Designing a minibinder for Mytilus large ribosomal subunit protein mL53

Target sequence: MAGFSRAGYSRVINPMKKTLEAFHLRSMKSIKFTFDPYHPNVRSMRECLFLIKQARILKTNLNCATKVDVKSNRCDPEINIAFIDDHKVKFKTSELTTLDILQRLHEFSDEKDPKKNEKVVVMTKAKKRSK

Starting binder sequence: MIVKSANGTEHEVSEEEHERFLKVMRKELEEALELAVDGEFGVPMFGYFIFKKDGKYYLAFEEFENEYSEPLTKEEVIEEIMEEVKNLEPLPQ

All structures and binding effects described here come from computation, and none has been measured in a laboratory.

1. True or false: compared with the starting design, F21R, V37N and F46Y together change predicted binding very little. Prediction: false; it deteriorates sharply. The binder's helical Phe21 originally rests against target Pro37 and Tyr38, while its loop residues Val37 and Phe46 meet target Tyr9 and, faintly, Arg46. The variant has no reliable placement. Making hydrophobic contacts polar may be costly, but no substitution can be singled out.

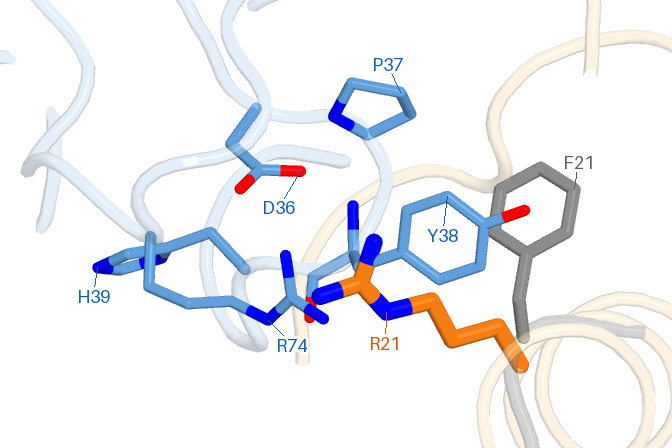
F21R overlaid on the earlier pose near target Pro37 and Tyr38, with the old side chain gray, the new one orange and target residues blue. Each close-up shows one of several predicted models, with close polar atoms joined by dashes; the text goes by what most predictions agree on, which may be fewer bonds.

2. True or false: Y48F boosts the binder's predicted affinity. Prediction: false; affinity falls steeply. The binder's Tyr48, on a strand, only grazes target Phe50, yet removing its hydroxyl leaves the binding arrangement uncertain. So faint a contact does not explain the loss.

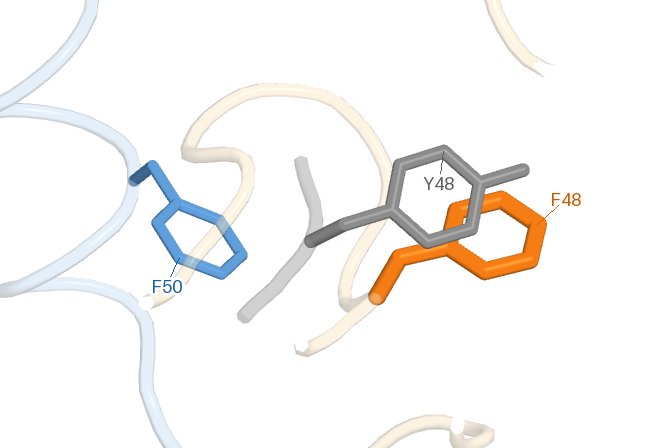
Y48F overlaid on the earlier pose beside target Phe50.

3. A quick check on H18W: gain, loss or wash? Prediction: a large loss. From the binder's first helix, His18 hydrogen-bonds to target Tyr38. With tryptophan, no dependable complex emerges; the larger ring probably cannot reproduce that bond's geometry.

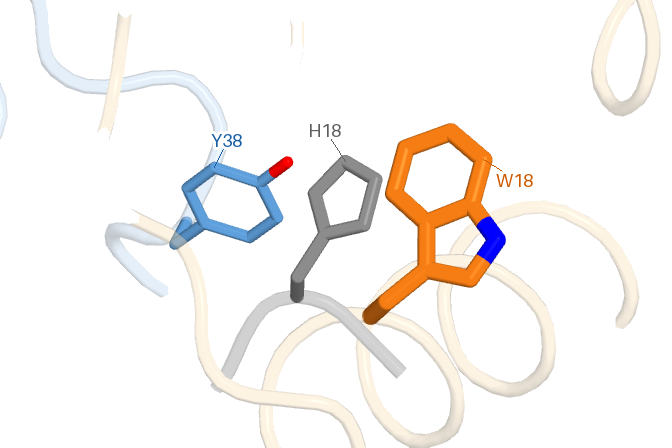
H18W beside target Tyr38.

4. Does Y48Q raise, lower or preserve binding? Prediction: it lowers it greatly. Flexible, polar glutamine replaces the ring near target Phe50, and the binder cannot be placed with confidence. Since phenylalanine also fares badly, both ring and hydroxyl may matter, perhaps for the binder's own fold.

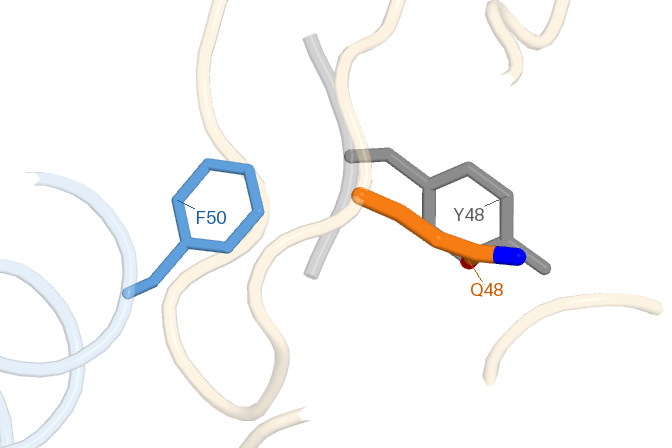
Y48Q overlaid on the earlier pose beside target Phe50.

5. True or false: H18P makes little difference to modelled binding. Prediction: false; it is far weaker, with no settled pose. Proline cannot supply histidine's hydrogen bond to target Tyr38, and it tends to disrupt helices. Loss of that bond could account for both this result and tryptophan's.

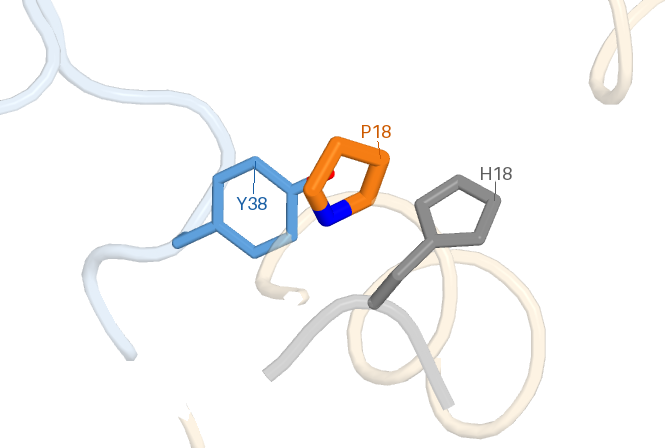
H18P overlaid on the earlier pose beside target Tyr38.

6. True or false: E28D should strengthen binding. Prediction: false; affinity drops heavily. The binder's helical Glu28 lies against target Arg43 and forms a salt bridge with target Arg46. Aspartate keeps the charge, yet the pose becomes doubtful, suggesting that glutamate's extra reach matters.

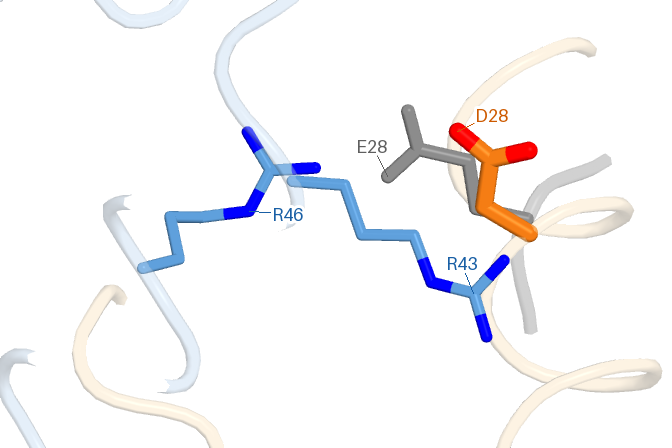
E28D with target Arg43 and Arg46.

7. Is E40A a gain, a loss or a wash? Prediction: a heavy loss. In a binder loop, Glu40 merely brushes target Arg6 and Tyr9; with alanine, the complex is poorly defined. Those light contacts explain little, though negative charge may help near this basic stretch of the target.

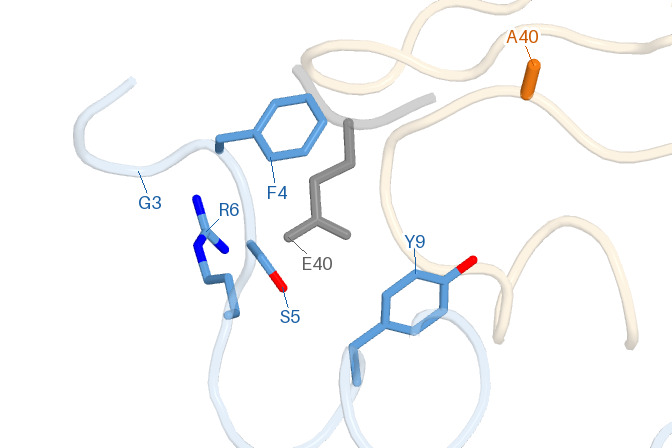
E40A overlaid on the earlier pose near target Arg6 and Tyr9.

8. Do E28Q, G47W and F49V together raise, lower or preserve binding? Prediction: they lower it drastically, leaving no trustworthy pose. The binder gives up the charge that pairs with target Arg46, adds bulk in a loop near target Phe50, and shrinks the strand residue that sits against target Phe50, Leu51 and Gln54. Any of these could be responsible.

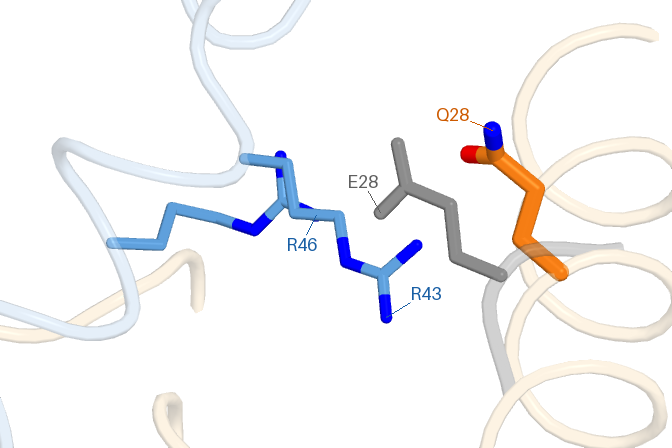
E28Q overlaid on the earlier pose with target Arg43 and Arg46.

9. True or false: G47A leaves computed binding nearly unchanged. Prediction: false; it worsens greatly. The binder's Gly47 scarcely meets target Phe50, but one added methyl group makes the placement unreliable. The loop may need glycine's backbone freedom, or lack room for a side chain.

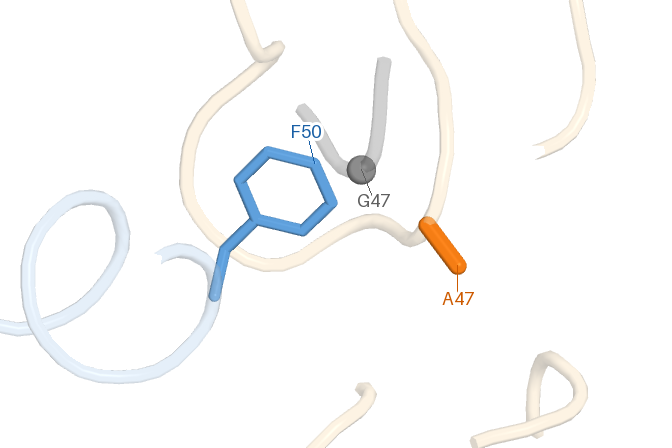
G47A overlaid on the earlier pose beside target Phe50.

10. True or false: F61M increases expected affinity. Prediction: true, affinity goes up. This binder loop position only skims target Phe50, as either phenylalanine or the more flexible methionine, so direct contacts do not explain the gain. The variant replaces the starting design as the running best.

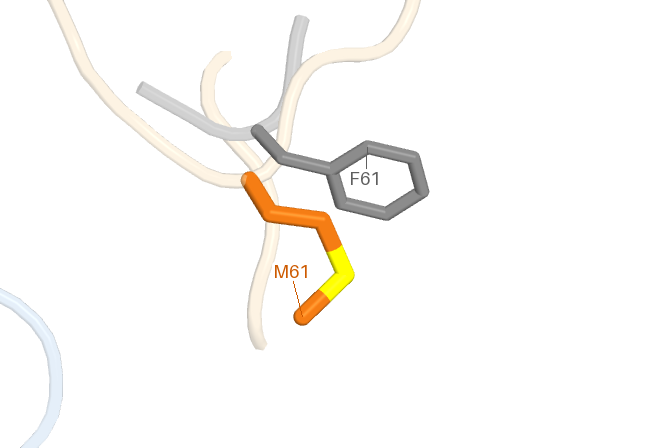
F61M, with no target residue close enough to be drawn.

11. Gain, loss or wash for V37T? Prediction: a gain. The binder's Val37 leans on target Tyr9, whereas threonine, similarly shaped but polar, holds no steady contact. Elsewhere, binder Glu31 and Glu40 gain salt bridges to target Arg43 and Lys17, respectively, and binder Phe41 meets target Met16. Binder Glu40 leaves target Tyr9, and binder Glu62 leaves target Gln54. The benefit may therefore come from the loop resettling. V37T joins F61M in the running best.

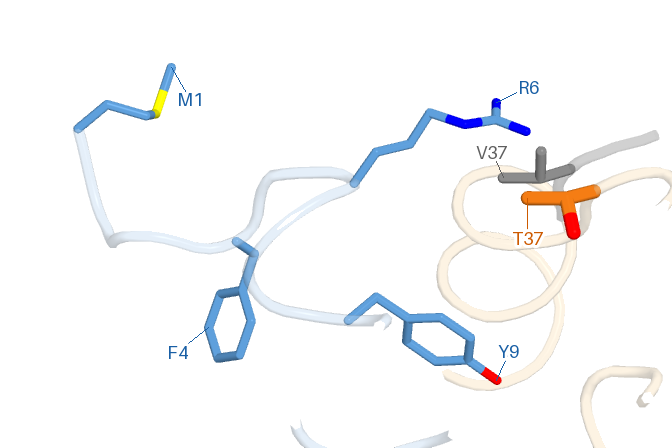
V37T near target Arg6 and Tyr9.

12. Does Y48L raise, lower or preserve binding relative to the running best? Prediction: it lowers it severely. Leucine offers hydrophobic bulk where tyrosine grazes target Phe50, but no convincing pose results. Alongside phenylalanine and glutamine, this suggests a need for tyrosine itself that target contacts do not reveal.

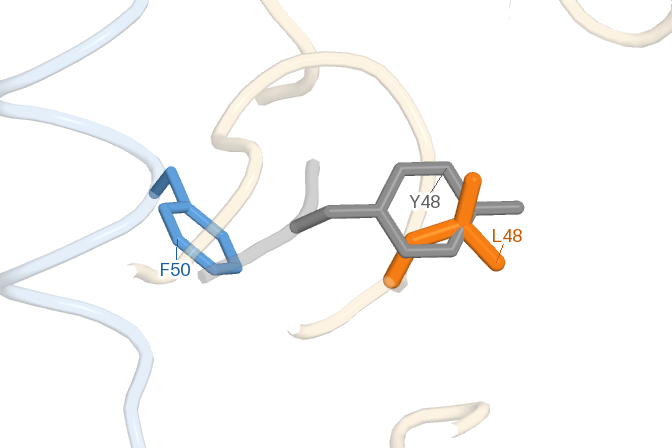
Y48L overlaid on the earlier pose beside target Phe50.

13. True or false: H18V, E40L and P92L together hardly alter predicted binding. Prediction: false; it deteriorates badly, and the pose is uncertain. The new side chains can neither hydrogen-bond to target Tyr38 nor form a salt bridge with target Lys17. The binder also loses Pro92, which touches target Leu49 from a terminal loop. Their separate effects are unknown.

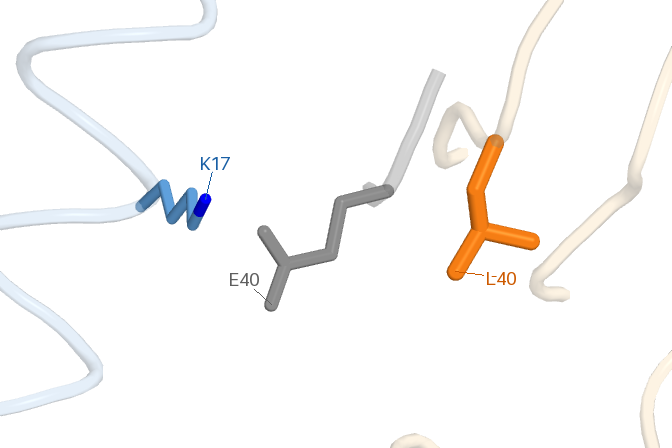
E40L overlaid on the earlier pose beside target Lys17.

14. True or false: H11T improves modelled affinity. Prediction: false; affinity falls a long way. On the binder's second strand, His11 nestles against target Pro37, Tyr38 and Ser72. Smaller threonine no longer reaches Pro37, and the pose shifts, separating binder Phe41, Leu91 and Pro92 from target Met16, Pro37 and Leu49, respectively. The histidine ring seems to help hold the whole binder in position.

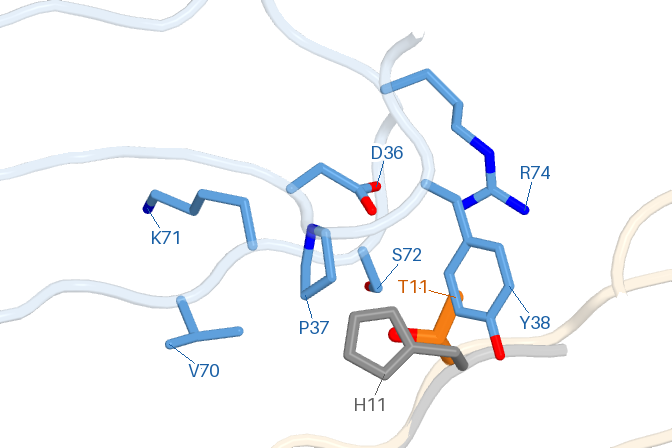
H11T with target Pro37, Tyr38 and Ser72.

15. Is G47Y a gain, a loss or a wash? Prediction: a large loss. An aromatic ring near target Phe50 might offer stacking, but the variant finds no clear binding position. As with alanine, the likely problem is giving this binder loop position a side chain at all.

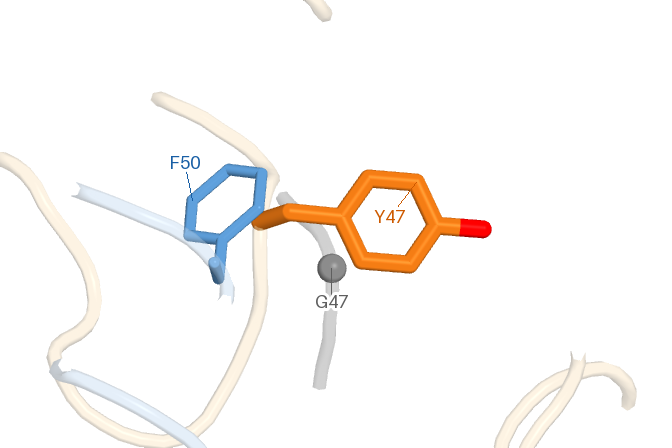
G47Y overlaid on the earlier pose beside target Phe50.

16. Does T9M raise, lower or preserve binding? Prediction: it lowers it. The binder's strand residue Thr9 touches target Val70 and hydrogen-bonds to its backbone. Methionine keeps the touch and reaches target Ser72, but lacks the hydroxyl. The added contact apparently does not repay the lost bond.

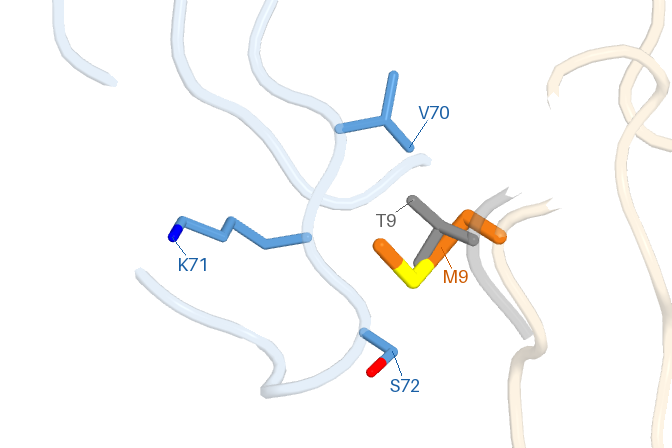
T9M with target Val70 and Ser72.

17. True or false: compared with the running best, N7Y changes predicted binding very little. Prediction: true. The binder's loop residue Asn7 meets target Val70; tyrosine also reaches target Phe35 and Pro37. Binder Leu35 gains target Gly8 and Ile13, and binder Val43 gains the same isoleucine. However, binder Thr9 loses its hydrogen bond, while binder Leu91 and Pro92 leave target Pro37 and Leu49. These changes seem to cancel, and the substitution is not kept.

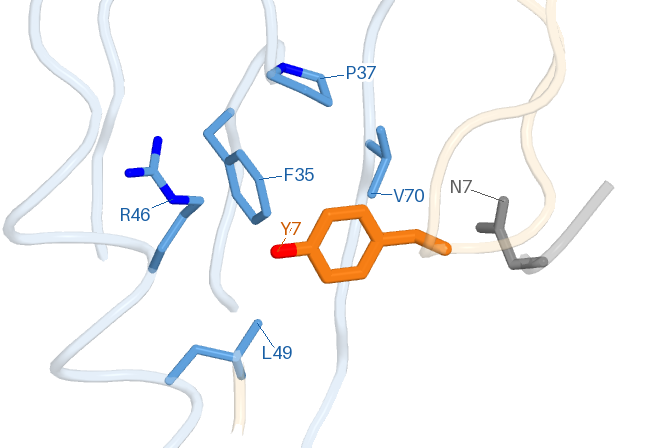
N7Y near target Phe35, Pro37 and Val70, with the old binder overlaid on the new pose.

18. True or false: F21M, F41N and L88F together boost expected affinity. Prediction: false; it declines steeply. Binder Met21 still touches target Tyr38, but Phe88 loses leucine's steady contact there. The binder's loop residue Phe41 lies among target Ile13, Met16, Lys17 and Leu20; asparagine instead hydrogen-bonds to target Tyr9 and Asn14. Binder contacts from Met25, Glu40 and Leu91 to target Arg46, Lys17 and Pro37 also vanish. Abandoning the largely hydrophobic patch is a plausible cause, though it is not tested alone.

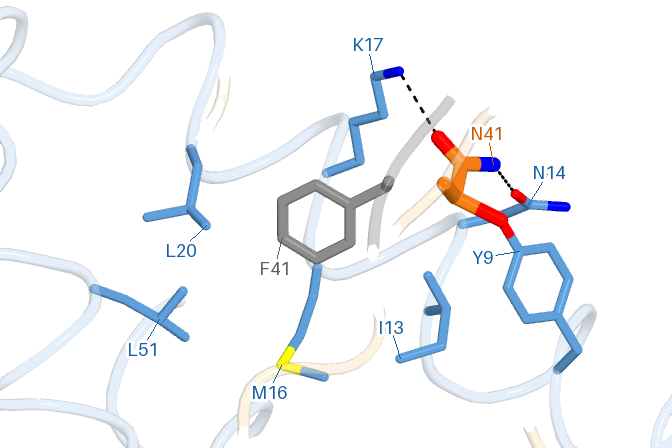
F41N near target Tyr9, Ile13, Asn14, Met16, Lys17 and Leu20.

19. Gain, loss or wash for E40D, F64Y and Q93Y together? Prediction: a gain. All sit in binder loops. Asp40 keeps the salt bridge to target Lys17. Where Phe64 has no steady contact, Tyr64 lies along that lysine and hydrogen-bonds to target Glu21. Tyr93 gives up glutamine's backbone hydrogen bond with target Lys53 and just brushes target Pro37 and Val68. Binder Leu35 gains target Gly8, Val12 and Ile13, while binder Phe41 leaves target Met16. Tyr64's hydroxyl may help, but credit belongs to the set, which is carried forward.

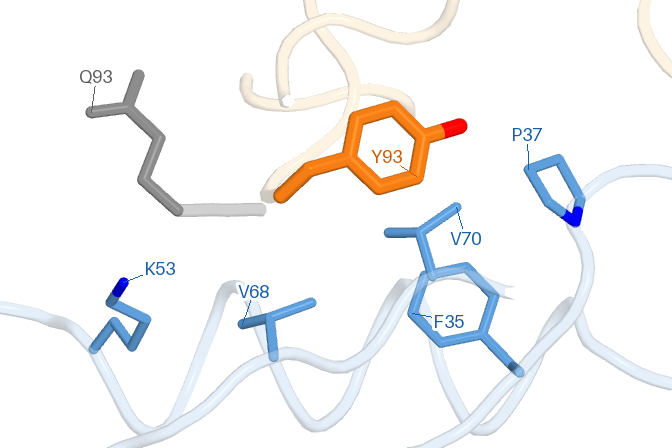
Q93Y near target Pro37, Lys53 and Val68.

The best design overall combines V37T, E40D, F61M, F64Y and Q93Y. It is predicted to bind far better than the starting design, with a confidently modelled interface.

Final binder sequence: MIVKSANGTEHEVSEEEHERFLKVMRKELEEALELATDGDFGVPMFGYFIFKKDGKYYLAMEEYENEYSEPLTKEEVIEEIMEEVKNLEPLPY

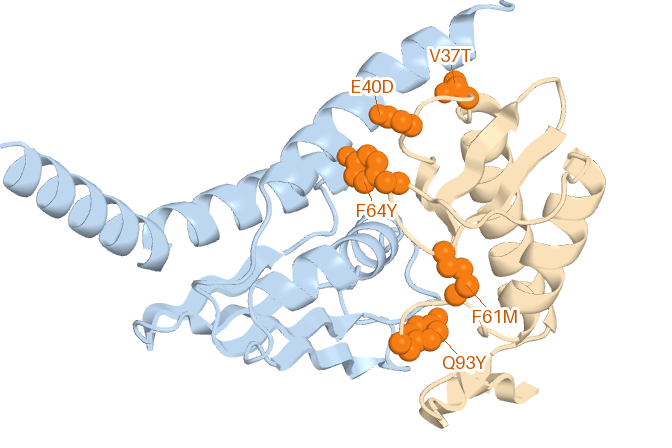
The whole final complex, with the target pale blue, the binder pale orange and side chains that differ from the start as orange spheres.

What does this target want from a binder? The predictions favor surrounding target Tyr38 with rings and hydrophobic side chains: binder His11, Val13, Phe21 and Leu88, with His18 supplying a hydrogen bond. Nearby, binder Thr9 offers its hydroxyl to the backbone of target Val70. Hydrophobic binder residues also cover the target's helices, with Leu35, Phe41 and Val43 around target Ile13, and Pro44 and Phe49 against target Phe50 and Leu51.

The target's positive charges are modelled with acidic partners: binder Glu17 for Arg74, the long Glu28 for Arg46, Glu31 for Arg43, Asp38 for Arg6, Asp40 for Lys17 and Glu63 for Arg56. The predictions also favor binder Met61 and Thr37, the latter hydrogen-bonding to target Arg6 in the final model, and are compatible with Tyr64 reaching target Glu21.

They argue against shortening binder Glu28, removing the charge at position 40, or replacing Thr9, His11 or His18. They also favor keeping binder Gly47 and Tyr48, which hardly touch the target yet tolerate none of the replacements tried.